# Shaping a minibinder against archaeal Rpo11

The target is the archaeal DNA-directed RNA polymerase subunit Rpo11.

Target sequence: MSELKVEKKDKNHVEITFVGEDIAFVHAIRDIVSEEEEVEFAAVKQEHIEIGDPILIVKTKKGDPVAIVSKAAGKLSKQAADLAKSL

Starting minibinder: ESRLYGAAAFLILRRTPDGDDDGPRYTVLAIDVDEDGKLRVSAMRNLSAREARRIVRRLLRRARRLGPEERERAAAAFAAKIERLRRLLDESS

Predicted structure:
């Protein structure tokens, strides 16, 4: 498991660097995060394709953006478990 | 190249918000567990709906050939990866 670098810009704005993670995985998290009504926007940034780690940017209207990201990750895990059971 | 273990697939539907003639784009995550029990997660991005359906169908057929124990093991390994991520996020709060 790679590491995270969490930069809390203010109470409603976080930038999370997913060190060594595939950008598509980070996009999956962003997609789920952006569905929450408390989220103003969510975006994925990567400055250098071969060098830079993907950065998830989340701004909320209300609520802790880190907690929302954590919740979104849990939804991914539930989807995987549900798929495994349905086969 | 031989794949002996199943994969879990995630279909993430993205709506195209404004008049995009290409339609929504999809990402499919494939979760594999190799013979050493090590988790591999891979992603296929920028898929059309047709491409995503084809890939998901193939992953599901492969997963069905394996058996419930292999599928549950892959899901459990992915759940462990997610739990570690959530713990790191909580520690940074």
């Amino acid at each position: 498991m790679s590491e995270l670098k969490v930069e809390k810009k203010d109470k409603n704005h976080v930038e999370i660097t997913f060190v060594g993670e595939d950008i598509a995985f980070v996009h999956a998290i962003r997609d789920i995060v952006s569905e929450e009504e408390e989220v103003e926007f969510a975006a994925v940034k990567q400055e250098h394709i071969e060098i830079g780690d993907p950065i998830l940017i989340v701004k909320t209207k209300k609520g802790d953006p880190v907690a929302i990201v954590s919740k979104a990750a849990g939804k991914l895990s539930k989807q995987a478990a549900d798929l495994a059971k349905s086969l | 190249e031989s794949r002996l273990y199943g994969a879990a697939a995630f279909l993430i539907l993205r709506r195209t918000p404004d008049g995009d003639d290409d339609g929504p784009r999809y990402t499919v995550l494939a979760i594999d567990v190799d013979e050493d029990g090590k988790l591999r997660v891979s992603a296929m991005r920028n898929l059309s709906a047709r491409e995503a359906r084809r890939i998901v169908r193939r992953l599901l057929r492969r997963a069905r050939r394996l058996g419930p124990e292999e599928r549950e093991r892959a899901a459990a390994a992915f759940a462990a990866k997610i739990e570690r991520l959530r713990r790191l996020l909580d520690e940074s709060s």

All structures and outcomes described here are computed predictions, and none has been checked by experiment.

## The middle of binder helix 3

The first variant introduces F10A/I12L/F78V into the starting design, which serves as the parent until a variant improves on it. Binder Phe78 lies against target Phe25, Leu76, Ser77 and Ala80, while Phe10 and Ile12, on binder strand 1, make no lasting contact. The predicted result is a loss in affinity. Of those four partners, Val78 keeps only Ala80; binder Ala10 grazes target Leu83, and Leu12 stays clear. Valine is probably too short to fill the ring's space, although the mutations are not tested separately.

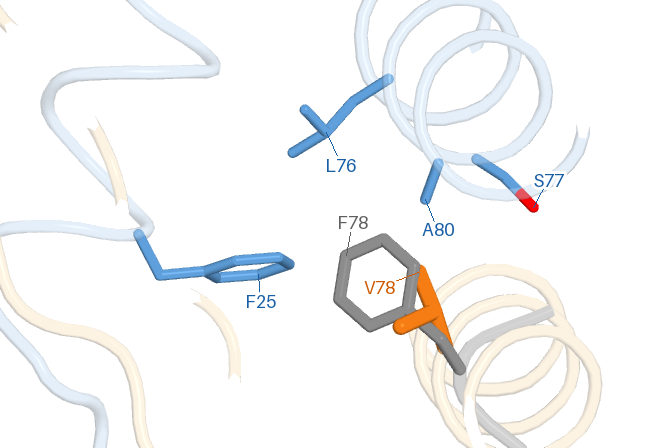
F78V beside target Phe25, Leu76, Ser77 and Ala80, with the old side chain gray, the new one orange and target residues blue. Throughout, dashed lines are the polar contacts of just the one model drawn; only those that persist from model to model count as bonds in the text.

The next variant carries I12L/R86A. Binder Ile12 has no steady partner, whereas Arg86 hydrogen-bonds to the backbone and side chain of target Ser70 and rests against Gly74. With these mutations, the binder is predicted to grip the target far less well. Binder Ala86 only brushes Ser70, and Leu12 only brushes target Gln79. Losing arginine's reach and hydrogen bonds is the likely cause, though I12L may contribute.

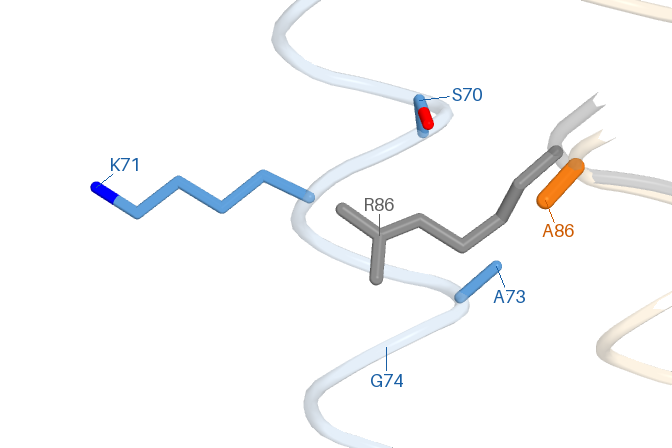
R86A beside target Ser70, Lys71, Ala73 and Gly74.

I82F/R86Y replaces the same arginine together with binder Ile82, which sits among target Phe25, Ala73 and Ser77. Carrying this pair, the binder is expected to bind far worse than the parent. No reliable bound arrangement emerges, so there are no new contacts to inspect. Two rigid rings, one helical turn apart, may be too bulky to lie against the target helix.

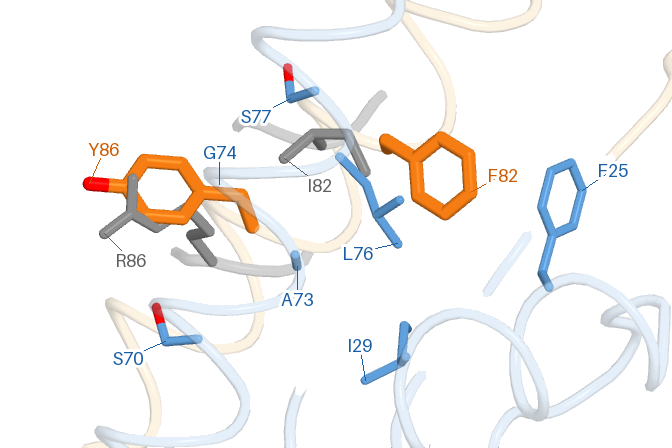
I82F/R86Y among target Phe25, Ser70, Ala73, Gly74 and Ser77.

## The binder's sheet and the flanks of helix 3

In R45I/R84W, both binder arginines are peripheral: Arg45 skims target His27, and Arg84 hydrogen-bonds to the backbone of target Ser2. Predicted recognition of the target is about equal to the parent's. Ile45 has no steady partner, while Trp84 lies across target Met1, Ser2 and Glu3. The ring's contact may simply offset the lost hydrogen bond. As with any tie, the parent is retained.

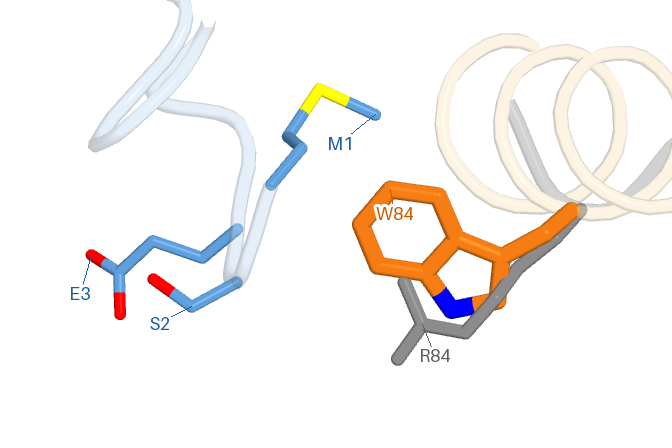
R84W beside target Met1, Ser2 and Glu3.

A43I/D90R alters binder Ala43, which meets target Ala24 from strand 3, and Asp90, which grazes target Ser70. The prediction is probably no real difference in affinity. Ile43 reaches target His27 as well as Ala24, Arg90 makes no lasting contact, and binder Arg14 gains a salt bridge to target Glu35. There seems to be room at position 43, with little reward for filling it in this pairing.

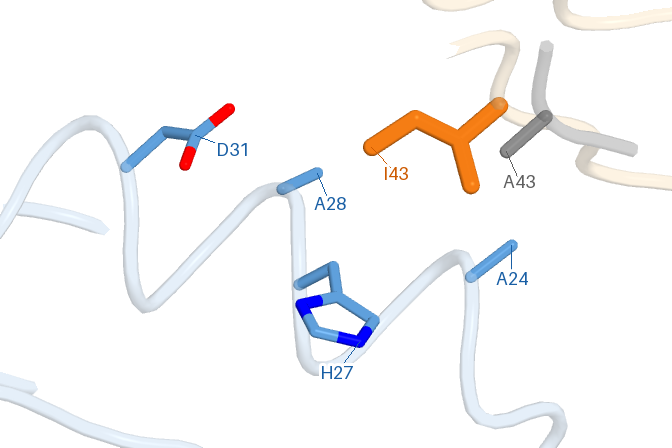
A43I near target Ala24, His27, Ala28 and Asp31, with the old binder laid onto the new pose.

R14Y/L29V/R84Y changes the binder's unengaged Arg14, its Leu29 against target Ala28, and its Arg84 beside target Ser2. With these mutations, the modelled grip is about the same. Tyr14 stays free, Val29 still meets Ala28, and Tyr84 leans on target Met1. A smaller aliphatic residue apparently suffices at position 29.

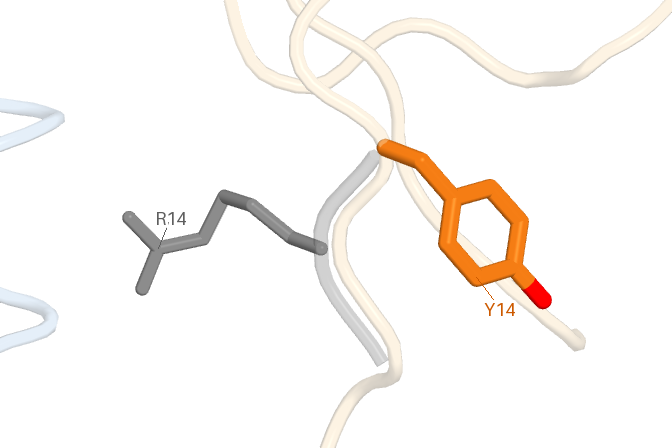
R14Y, with the old binder laid onto the new pose and no target residue close enough to draw.

L29I/R84F/L88V revisits two of those sites and adds binder Leu88, which touches target Leu4. Carrying all three, the binder is predicted to bind like the parent. Ile29 and Val88 keep their partners, while Phe84 only brushes target Ser2. The aliphatic swaps are conservative, and three aromatic replacements now suggest that Arg84's hydrogen bond is dispensable.

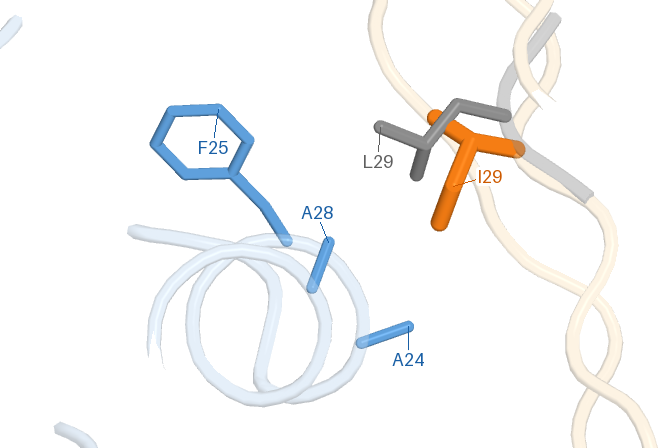
L29I beside target Ala24, Phe25 and Ala28.

## Along the contact face of helix 3

A43M/L85G/L89Y changes binder Ala43, next to target Ala24, and two binder leucines. Leu85 nestles among target Met1, Leu4, Phe18 and Phe25, and Leu89 among target Leu4, Val66, Val69 and Ser70. In this variant, predicted recognition is far poorer than in the parent, and the binder cannot be placed with confidence. Glycine removes a hydrophobic side chain and tends to destabilize helices, while tyrosine may crowd its site; either could be responsible.

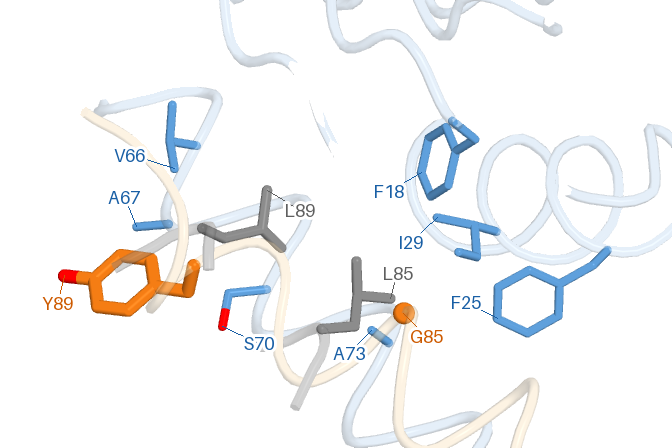
L85G/L89Y among target Phe18, Phe25, Val66 and Ser70.

L60V/I82H/D90T affects binder Leu60, which meets target Leu87 from helix 2, along with Ile82 beside target Phe25 and Asp90 near target Ser70. The predicted result is a large loss in affinity, with no dependable structure for the complex. A polar ring plausibly suits Ile82's largely nonpolar site poorly. This agrees with the I82F variant, though neither isolates the position.

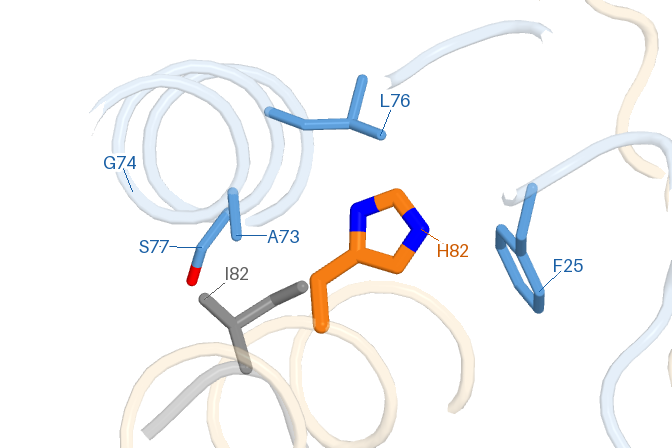
I82H among target Phe25, Ala73, Leu76 and Ser77.

L85K/L88F replaces the binder leucine facing target Phe18 and Phe25 and the one touching only target Leu4. With this pair, the binder is expected to grip about as well as before. Lys85 keeps those three target contacts and forms a salt bridge with target Glu21, while Phe88 stays on Leu4. Unlike glycine, lysine has a hydrocarbon stem that can probably stand in for leucine while its charged tip finds a partner.

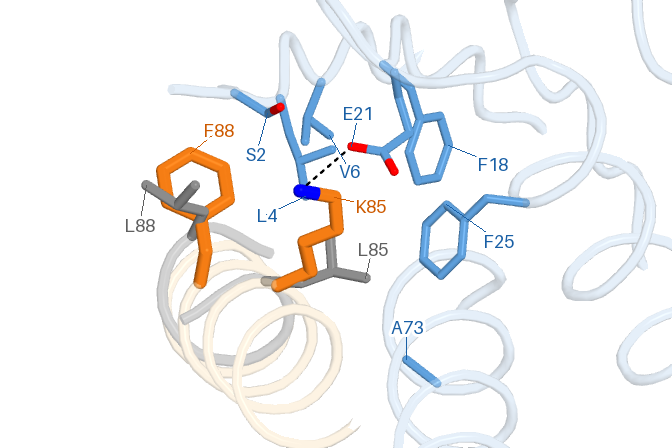
L85K/L88F beside target Leu4, Phe18, Glu21 and Phe25.

R14W/R71M replaces the binder's free Arg14 and its Arg71, which touches target Leu87 and hydrogen-bonds to that residue's backbone. Carrying these mutations, the binder is predicted to bind worse than the parent. Trp14 meets target Ala28 and hydrogen-bonds to Asp31, while Met71 touches Leu87 without the bond. The binder also shifts, separating its Phe78 from target Ser77 and costing its Arg86 a bond to target Ser70. That movement may outweigh tryptophan's new contacts.

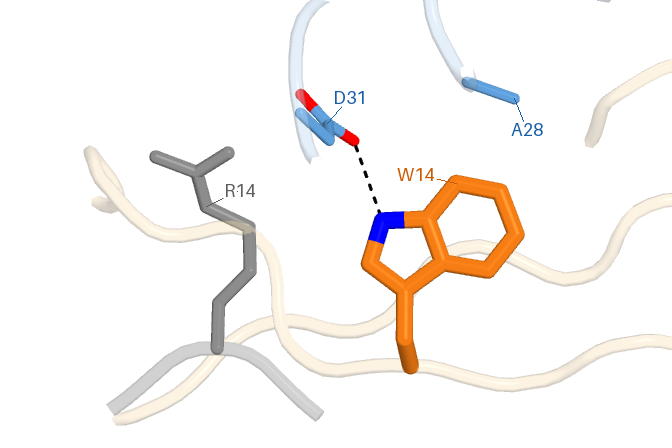
R14W beside target Ala28 and Asp31, with the old binder laid onto the new pose.

F78N/R86L exchanges the binder's ring against target Phe25 and Leu76 and its arginine bonded to target Ser70. In this variant, computed recognition is far poorer than in the parent. No trustworthy pose is found. Asparagine presumably cannot supply the nonpolar surface, nor leucine the hydrogen bonds, consistent with earlier variants at both positions.

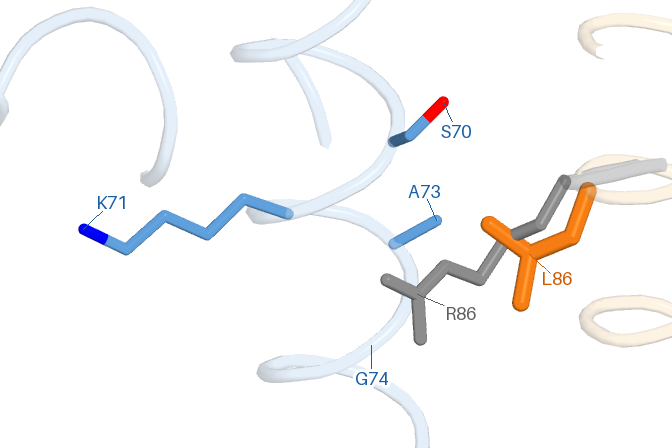
R86L beside target Ser70, Lys71, Ala73 and Gly74.

R14K/E72M/L89S changes three binder residues: the free Arg14, Glu72 at the edge of target Ala84 and Lys85, and Leu89 against target Leu4, Val66, Val69 and Ser70. The prediction is a loss in affinity. Lys14 grazes target Glu35, Met72 has no steady partner, and Ser89 only skims target Val66, Ala67 and Ser70. Small, polar serine probably leaves this hydrophobic patch poorly covered.

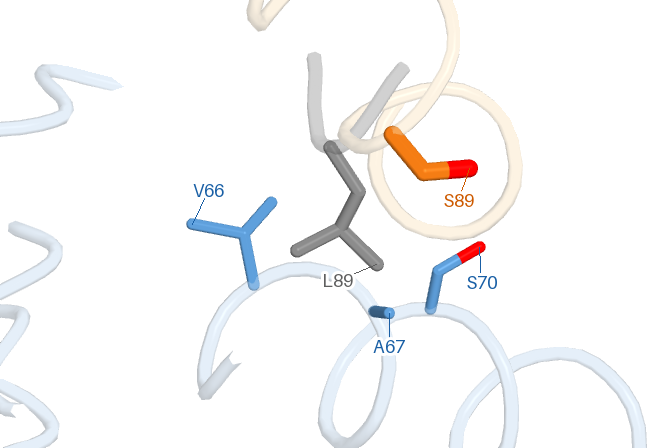
L89S near target Val66, Ala67 and Ser70, with the old binder laid onto the new pose.

## The binder strands near target Asp22

T16S/V41M alters binder Thr16, in a loop, and Val41, on strand 3; neither has a steady target contact. With this pair, the binder is predicted to grip the target better, and the variant becomes the parent. Met41 lies against target Asp22 and Phe25 and makes a backbone hydrogen bond to Asp22, while Ser16 stays free. Val41 makes that bond in some unimproved variants, so methionine's reach to Phe25 is the likelier explanation, although T16S cannot be excluded.

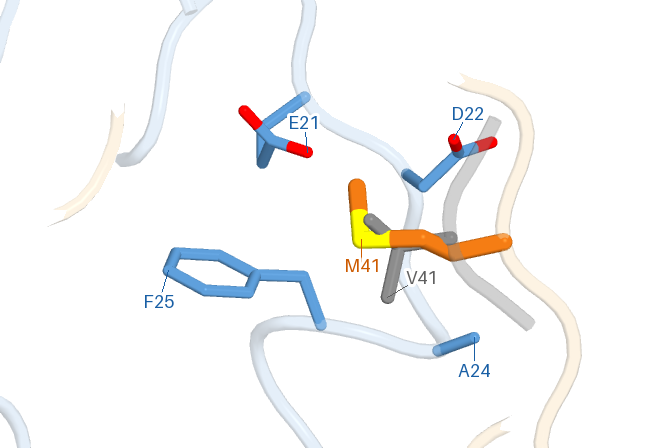
V41M beside target Glu21, Asp22, Ala24 and Phe25, with the old binder laid onto the new pose.

L11I/L29M/R40Y is made in this new parent, where binder Leu11 grazes target Gln79, Leu29 contacts target Ala24, Ala28 and Leu76, and Arg40 brushes target Asp22. Carrying these mutations, the binder is expected to bind worse, so they are dropped. Met29 keeps only Ala28, Ile11 skims target Leu83, and Tyr40 is unengaged. Hydrogen bonds from binder Thr27 to target Asp31 and binder Met41 to target Asp22 disappear, suggesting that the sheet sits less snugly.

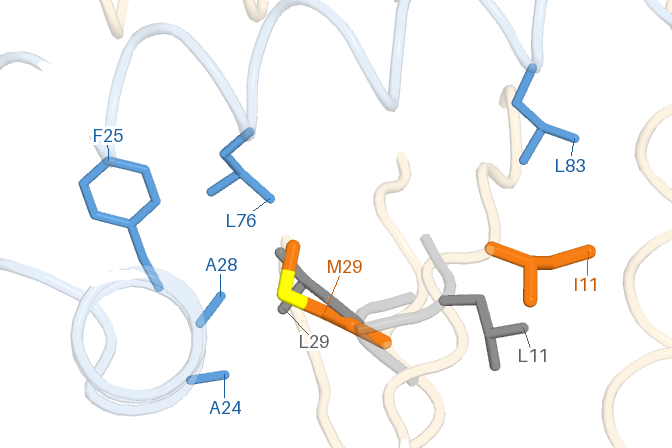
L11I/L29M near target Ala24, Phe25, Ala28, Leu76 and Leu83.

## The amino-terminal part of helix 3

R71Q/A75L/A79I spans successive turns of the binder helix. Arg71 touches target Leu87, Ala75 just reaches target Ala84, and Ala79 has no steady partner. In this variant, predicted recognition improves over the parent, and the mutations are kept. Gln71 stays on Leu87, Leu75 covers target Ala80, Leu83 and Ala84, and Ile79 meets target Ala80 and Ala81. Binder Glu83 and Asp90 gain hydrogen bonds to target Ser77 and Ser70, respectively, while binder Arg86 loses one to Ser70. The larger aliphatic side chains probably fill space over the target's small alanines, though their individual contributions are unresolved.

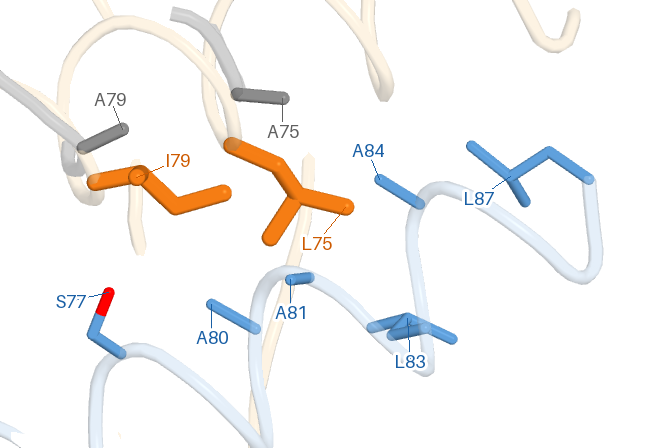
A75L/A79I against target Ala80, Ala81, Leu83 and Ala84.

## The whole interface

The best design carries T16S/V41M/R71Q/A75L/A79I and is predicted to bind far better than the start, with a confidently modelled interface.

Final sequence: ESRLYGAAAFLILRRSPDGDDDGPRYTVLAIDVDEDGKLRMSAMRNLSAREARRIVRRLLRRARRLGPEEQERALAAFIAKIERLRRLLDESS

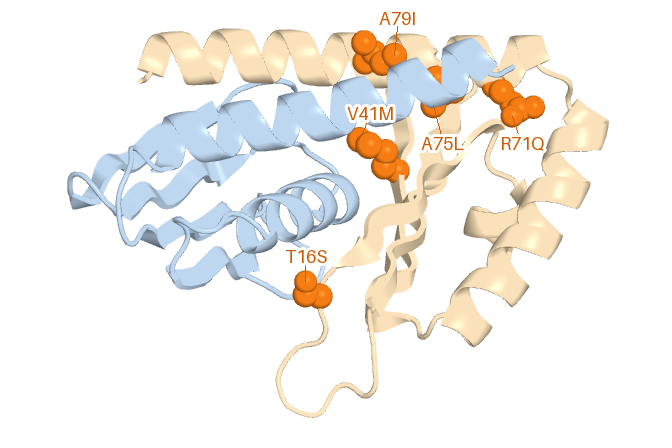
The final complex, with the target pale blue, the binder pale orange and side chains that differ from the start as orange spheres.

The predictions favor a long hydrophobic stripe on binder helix 3: phenylalanine at 78 and isoleucine at 82 beside target Phe25 and Leu76, and leucines at 85 and 89 around target Leu4. Position 85 also appears to accept lysine, paired with target Glu21. They favor keeping binder Arg86 bonded to the backbone of target Ser70, extending the stripe with Leu75 and Ile79, and reaching target Phe25 from the sheet with Met41. All these preferences are inferred from combined mutations.

Binder positions 84 and 88 tolerate substitution without predicted gain. The predictions disfavor small or polar replacements at 78 and 89, rings at 82, removal of Arg86, and glycine at 85 combined with tyrosine at 89. They also caution against new peripheral contacts that come with a shift of the main helix.